Interviewer: The target is a DUF4276 family protein from Hoylesella: MSVKRLIIICEGETEQEFCKALLMPELSKQNISVYCPRIKKSMGGIVKWDDLRNQILNHLRENAFVTLFIDYYGLTDKHHFPAWEEVLCKQDKQEIINRLCEGMECDINDRRFIPYIQLHEFESLLFHDIDSFDHVFSEKDFIDRDELTHILEQYPNPEEINNGRDTSPSHRLSKIINGYQKVIYGNVIAMEIGLDGIRKKCPLFNKWVERLLALS

The starting nanobody, numbered sequentially like the target, is: AVQLQASGGGFVQPGGSLRLSCAASGFTSKYYVIGWFRQAPGKEREFVSSIFSILGYTNYADSVKGRFTISRDNSKNTVYLQMNSLRAEDTATYYCAKGRFPDDLEEADYWGQGTQVTVSS

Computed backbone of the complex, before any changes:
């Protein structure tokens, strides 16, 4: 069996550490070699589609499969993603993500490109259960543990936690956990949940991971 | 109980290298931070470097960036500080400390006995 090469273009350090800690170990068991570079020309977030597109095409020339791990939250009309104006009239967030991914896939037009956009934010994935937080944090670490419990009850699918400025998943965590730090705290929580736990509750994320594992 | 065992200090000429080790035991969680601090006579203890147990997250004081490298071997519960391009101002007693998260290190309850590093021509 030949070793497949996969490049996961990550929006930031938080996504890179997630790939290294949770995805790479499972993908390597399937003989998939993973490299997770950050977005080129980024100052800490998403870039215009033209720049990201060029990076994708360059990585495809390396005889590798290419996918993305980027957040929906930071996307605006200024980034000029394919199908952006079409999704402005849609209400269903999963339809929005699916249409944007179809647009990127059509524009790249290469079977080795696997589109993905994390619905809302990376931190959506962390809202799994209270026990995972209790294993990581002590009583002094919580600003508002009861709010965490409320959110978990309200959103059985964490991907649906809404994407307002004051209601984004990362904003909620910063109000729940004292001194919340995206890279360390986010990934420690993710590791306590485990990849299988995240996949169980997050259908869009699970579908993406299934496509990556199927490369073997 | 948590025990921290610092070792690897010694005498070295300027420009030389040393590797310090901090062996730790008594863990109740797989998530922890180990930090190195140093103190020269008559001076306050200062942060040198830290590493988180699971992720590749590291931090360095500006005075040691590019010269010191922190690493870990979780199978041996040991953290290493590789000190290169040593200077006279690096002379100090070096201590390791354990916390749960980086913010906890400055108030850590667990400190190892120190190991002396002397850099002199």
């Amino acid at each position: 069996m030949s070793v497949k090469r996969l490049i996961i273009i990550c929006e930031g350090e938080t996504e890179q550490e997630f790939c290294k800690a949770l995805l790479m170990p499972e993908l390597s068991k399937q003989n998939i070699s993973v490299y997770c570079p950050r977005i080129k020309k980024s100052m800490g977030g998403i870039v215009k589609w033209d720049d990201l597109r060029n990076q994708i095409l360059n990585h495809l020339r390396e005889n590798a499969f290419v996918t993305l791990f980027i957040d929906y939250y930071g996307l605006t009309d200024k980034h000029h993603f394919p199908a952006w104006e079409e999704v402005l009239c849609k209400q269903d967030k999963q339809e929005i993500i699916n249409r944007l991914c179809e647009g990127m896939e059509c524009d790249i037009n290469d079977r080795r490109f696997i589109p993905y956009i994390q619905l809302h934010e990376f931190e959506s994935l962390l809202f799994h259960d209270i026990d995972s937080f209790d294993h990581v944090f002590s009583e002094k670490d919580f600003i508002d543990r009861d709010e965490l419990t409320h959110i978990l009850e309200q959103y059985p699918n964490p991907e649906e936690i809404n994407n307002g400025r004051d209601t984004s998943p990362s904003h909620r965590l910063s109000k729940i956990i004292n001194g919340y730090q995206k890279v360390i705290y986010g990934n420690v929580i993710a590791m306590e949940i485990g990849l299988d736990g995240i996949r169980k509750k997050c259908p869009l994320f699970n579908k993406w991971v299934e496509r990556l594992l199927a490369l073997s | 109980a948590v025990q921290l065992q610092a070792s690897g200090g010694g005498f070295v000429q300027p420009g030389g290298s040393l590797r310090l080790s901090c062996a730790a035991s008594g863990f109740t969680s797989k998530y922890y931070v180990i930090g190195w601090f140093r103190q020269a006579p008559g001076k306050e203890r200062e942060f040198v470097s830290s590493i988180f147990s699971i992720l590749g997250y590291t931090n360095y004081a500006d005075s040691v960036k590019g010269r010191f490298t922190i690493s870990r071997d979780n199978s041996k519960n040991t953290v290493y500080l590789q000190m290169n391009s040593l200077r006279a101002e690096d002379t100090a007693t070096y201590y390791c400390a354990k916390g749960r998260f980086p913010d906890d290190l400055e108030e850590a309850d667990y400190w190892g006995q120190g190991t002396q590093v002397t850099v002199s021509s």

Designer: All structures and binding effects discussed here are computed predictions, not laboratory measurements.

Interviewer: Do F52L and Y57F, in the binder's CDR2, bring about stronger binding than the starting design's?

Designer: No, predicted binding weakens. Neither design settles into a reliable position on the target, so contacts cannot explain why. The starting design remains the parent, the best so far.

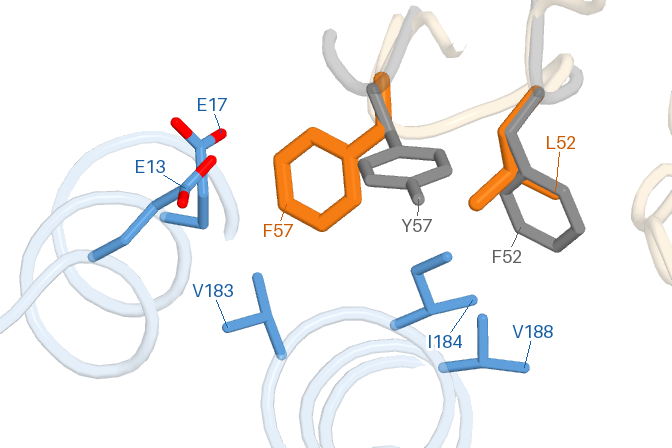
F52L and Y57F near target E13, E17, V183, I184 and V188, with old side chains gray, new ones orange and target residues blue. Dashes in these pictures mark polar contacts in a single prediction; the text counts only contacts that most of the models share.

Interviewer: Does the Y31N variant, changed in CDR1, bind less well than the parent?

Designer: Yes, less well in the prediction. An aromatic ring gives way to a small amide, but both placements are too uncertain to show what is lost. Y31 stays.

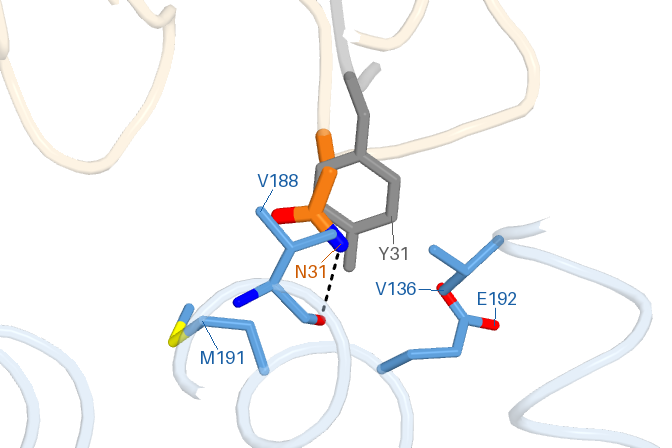
Y31N beside target V136, V188, M191 and E192.

Interviewer: What do V33S in CDR1 and Y57F in CDR2 do to binding?

Designer: They strengthen predicted binding, and this becomes the parent. The binder now has a credible placement, with F57 against target E17, V183 and I184, while S33 makes no consistent contact. Phenylalanine lacks tyrosine's hydroxyl and may suit that partly hydrophobic helical surface. Still, Y57F also appears in the losing first round, so neither substitution earns the credit alone.

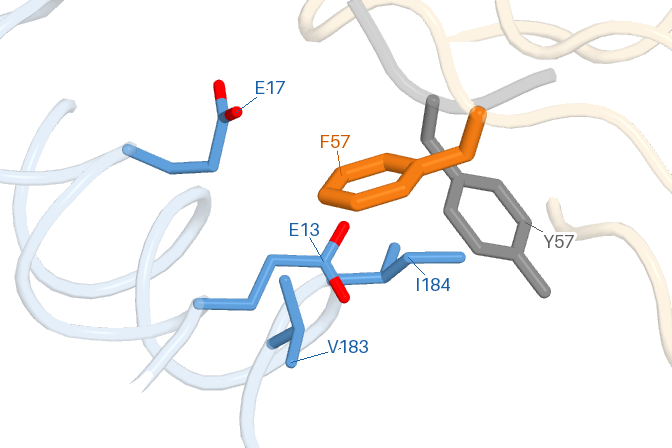
Y57F beside target E13, E17, V183 and I184.

Interviewer: Does R100Y, in CDR3, make this a better or a worse binder?

Designer: Neither; it is predicted to stay comparable, and the parent keeps R100. Arginine forms a salt bridge with target D141 but sits near the like charge of target K140. Tyrosine gives up both the attraction and the repulsion and hydrogen-bonds to the backbone of target V136, plausibly an even trade.

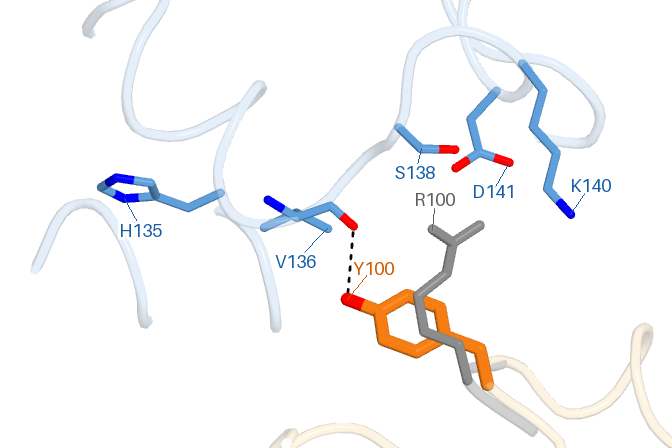
R100Y among target H135, V136, S138, K140 and D141.

Interviewer: Is the variant with Y31G and F52V a poorer binder than the parent?

Designer: Yes, a far poorer one by prediction, and it is dropped. In the parent, Y31 rests against target V188 and E192 and hydrogen-bonds to the latter, while F52 covers target I184 and V188. Removing both rings probably strips away too much contact surface, and the variant has no dependable placement.

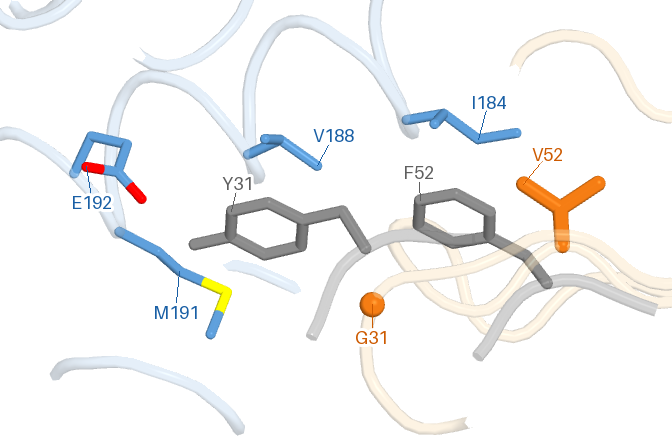
Y31G and F52V, overlaid on the parent's pose, with target I184, V188, M191 and E192.

Interviewer: Does L55H, in CDR2, bring about stronger binding?

Designer: No, modelled binding weakens, so L55 stays. The leucine lies against target N187, whereas with histidine the binder's position becomes uncertain. A flat, more polar ring may fit there less well than a branched hydrocarbon.

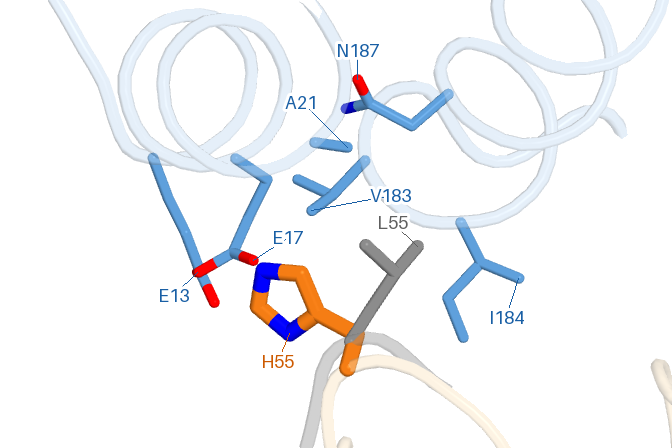
L55H, overlaid on the parent's pose, with target E17, A21, V183, I184 and N187.

Interviewer: Does the variant with Y31E and R100S bind less well than the parent?

Designer: Yes, it is predicted to bind far less well, and neither substitution is kept. It removes the ring that meets target V188 and E192, along with the salt bridge to target D141, and no clear placement remains. The new glutamate might also repel target E192, though the two substitutions' effects cannot be separated.

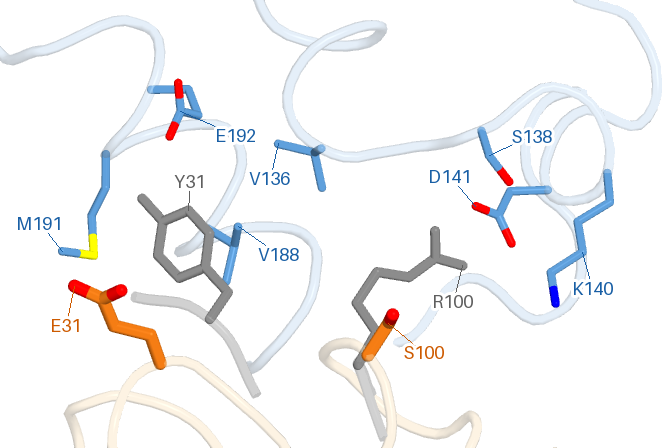
Y31E and R100S, overlaid on the parent's pose, with target K140, D141, V188 and E192.

Interviewer: What does G99I, in CDR3, do to binding?

Designer: It strengthens computed binding and joins the parent. Neither glycine nor isoleucine here touches the target consistently, but the neighbours shift. Binder F101 gains target V188, and binder P102 leaves target I184 for F137 and D141, while binder D103 loses a hydrogen bond to target Q181. Replacing flexible glycine with a branched residue may favor a loop shape that fits better.

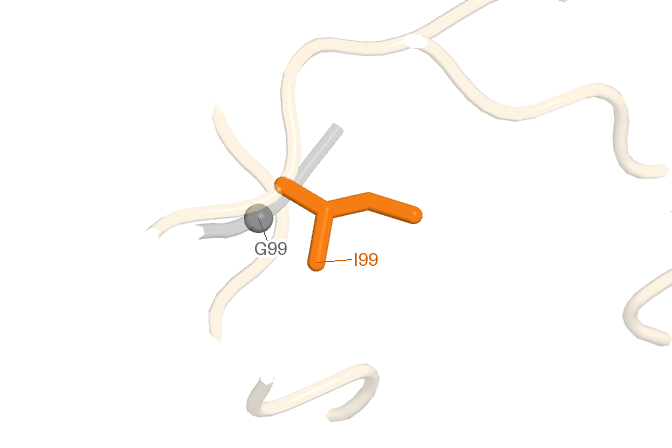
G99I, with no target residue close enough to be drawn.

Interviewer: Do R100N and P102S, both in CDR3, make a better or a worse binder?

Designer: A worse binder, according to the prediction, so the parent stands. N100 loses the salt bridge to target D141 and finds no lasting partner. S102 hydrogen-bonds to that aspartate but gives up proline's fit against target F137, D141 and Y185. The new bond, and an added contact between binder F57 and target E13, apparently fail to compensate.

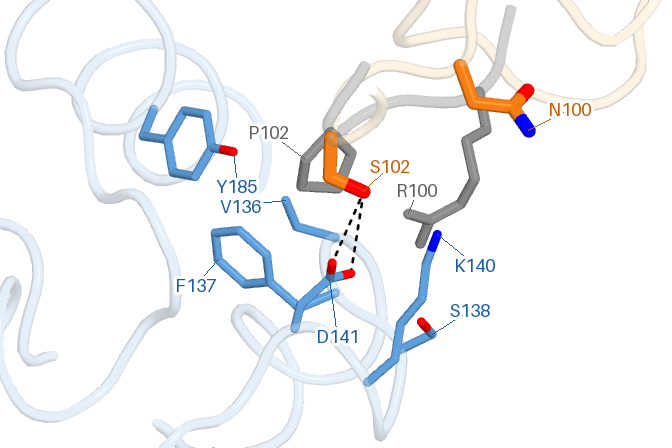
R100N and P102S among target F137, S138, K140, D141 and Y185.

Interviewer: Is the variant with L55G and F57Y a poorer binder than the parent?

Designer: Yes, it is expected to be much poorer, and it is set aside. In the current parent, L55 touches target M191 and F57 meets target E17, V183 and I184. Deleting one hydrophobic side chain and adding a hydroxyl to the other may undermine CDR2's fit, although the variant cannot be placed reliably.

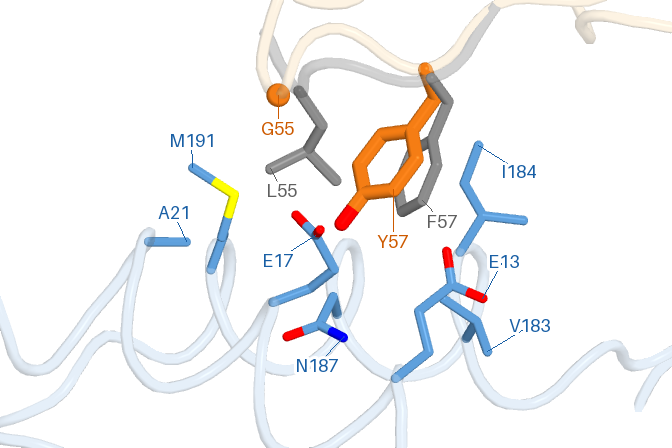
L55G and F57Y, overlaid on the parent's pose, with target E17, V183, I184, N187 and M191.

Interviewer: With F57Y and P102L together, does the nanobody bind less well?

Designer: Yes, far less well in the prediction, and the parent is unchanged. The binding position again becomes unclear. Besides the added hydroxyl at binder position 57, leucine replaces the compact proline that sits against target F137, D141 and Y185. It could crowd that site or loosen the loop, but either substitution might be responsible.

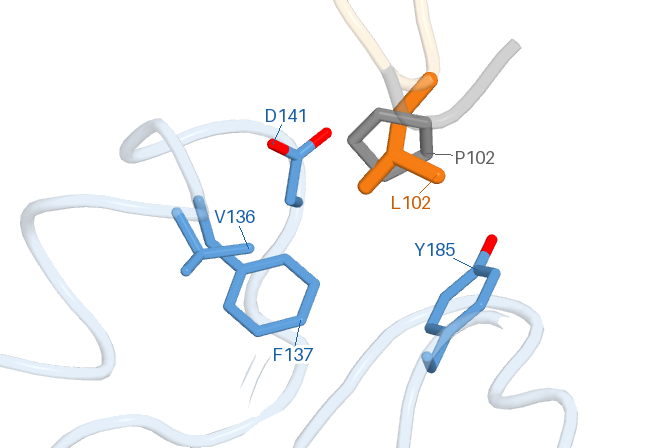
P102L beside target V136, F137, D141 and Y185.

Interviewer: What do F52P in CDR2 and F101Y in CDR3 do to binding?

Designer: They greatly weaken predicted binding, and both are discarded. The parent's F52 contacts target I184 and V188, and its F101 nestles among target V136, I184, Y185 and V188. Proline may distort CDR2, and a hydroxyl may be costly to bury in that hydrophobic patch. Without a trustworthy placement for the variant, both ideas remain inferences.

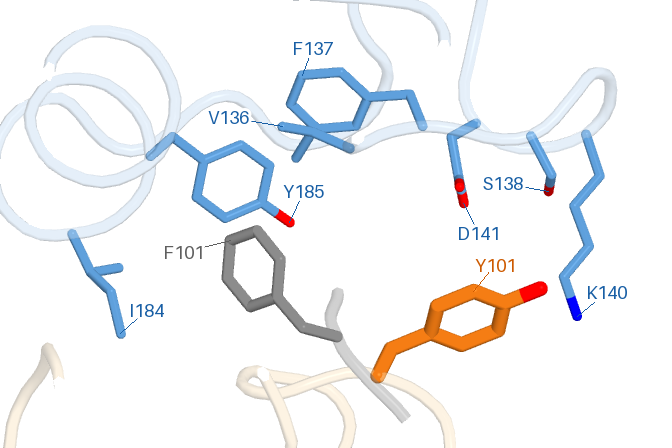
F101Y, overlaid on the parent's pose, with target V136, F137, I184 and Y185.

Interviewer: Would you judge that P102Y and E107R, in CDR3, make a better or a worse binder?

Designer: A much worse binder, as modelled, so neither carries forward. Y102 touches target I184 instead of proline's partners, target F137, D141 and Y185, and binder F101 loses target I184 and V188. That suggests the larger ring displaces the loop. Meanwhile, E107R turns a salt bridge with target K140 into a meeting of positive charges.

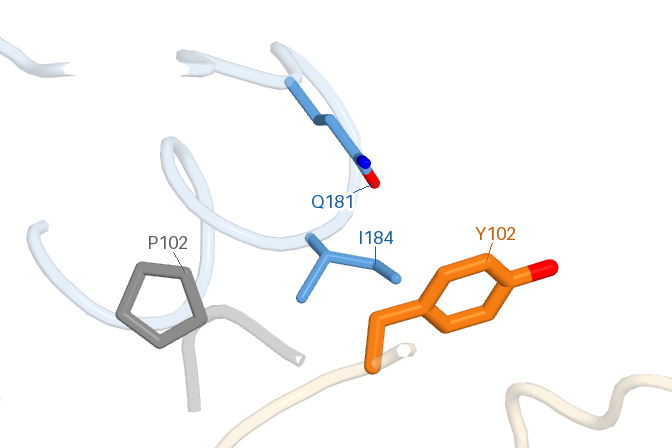
P102Y, with the parent overlaid on the variant's pose, near target Q181 and I184.

Interviewer: Is the variant with F57Y and R100K a poorer binder than the parent?

Designer: Yes, far poorer by computation, and the parent stays. Both substitutions look conservative, yet the variant has no well-defined position. Lysine keeps the charge but may not reproduce arginine's bridge to target D141. Every return to tyrosine at binder position 57 accompanies a large predicted loss, which suggests its hydroxyl is unwelcome near target V183 and I184, though F57Y never appears alone.

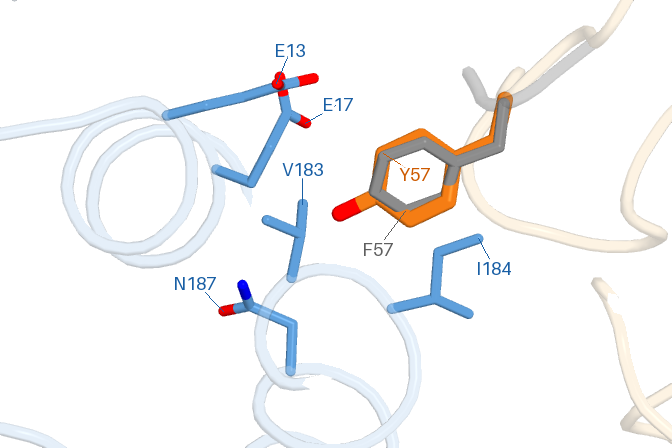
F57Y beside target E13, E17, V183, I184 and N187.

Interviewer: Do F52L in CDR2 and L105G in CDR3 bring about stronger binding than the parent's?

Designer: Yes, stronger binding is predicted, and both are kept. L52 only grazes target I184 and V188, where phenylalanine makes fuller contact, but binder I54 gains target V188 and binder L55 gains target N187 and V188. Binder position 105 has no stable contact before or after. The smaller residue at 52 may let CDR2 settle closer, or glycine may relax CDR3. Since F52L is also part of the first round's losing pair, any benefit from it seems to depend on the surrounding sequence.

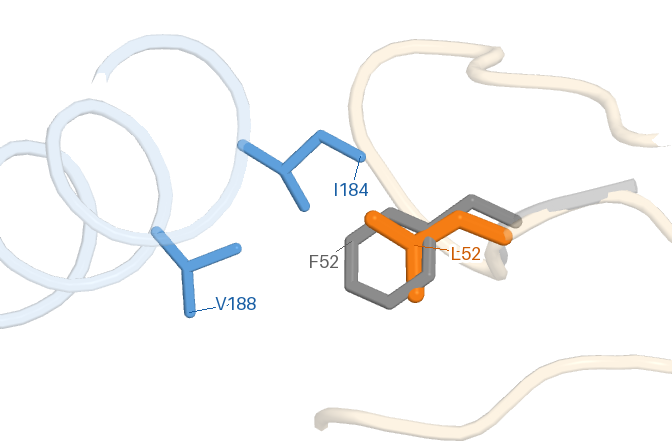
F52L beside target I184 and V188.

Interviewer: Which design is best overall?

Designer: The one carrying V33S, F52L, Y57F, G99I and L105G. It is predicted to bind far better than the starting design, with a confidently modelled interface. Its sequence is: AVQLQASGGGFVQPGGSLRLSCAASGFTSKYYSIGWFRQAPGKEREFVSSILSILGFTNYADSVKGRFTISRDNSKNTVYLQMNSLRAEDTATYYCAKIRFPDDGEEADYWGQGTQVTVSS

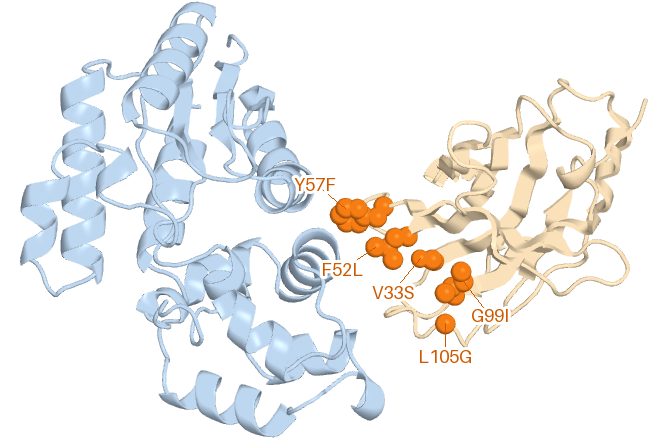
The whole final complex, with the target pale blue, the binder pale orange and side chains that differ from the start as orange spheres.

Interviewer: What does this target want from a binder?

Designer: The predictions favor hydrophobic cover for the target's helical surface from V183 to M191, supplied by binder I54, L55, F57 and F101. Aliphatic side chains serve at 54 and 55, and phenylalanine at 57 and 101. Binder Y31 adds a ring against target V136 and V188 and a hydrogen bond to target E192, while a compact proline at 102 fits against target F137, D141 and Y185.

Around that core they favor complementary charges. In the final model, binder K30 pairs with target E192, binder D104 with target K140, and binder R100 with target D141, although tyrosine at 100 does comparably in an earlier parent. Positions without direct contact matter too, as isoleucine at 99 shows.

The predictions disfavor asparagine at binder position 31 and histidine at 55. On the less certain evidence of paired substitutions, they also argue against hydroxyls on the rings at 57 and 101, valine or proline at 52, replacing P102, and a positive charge at 107 facing target K140.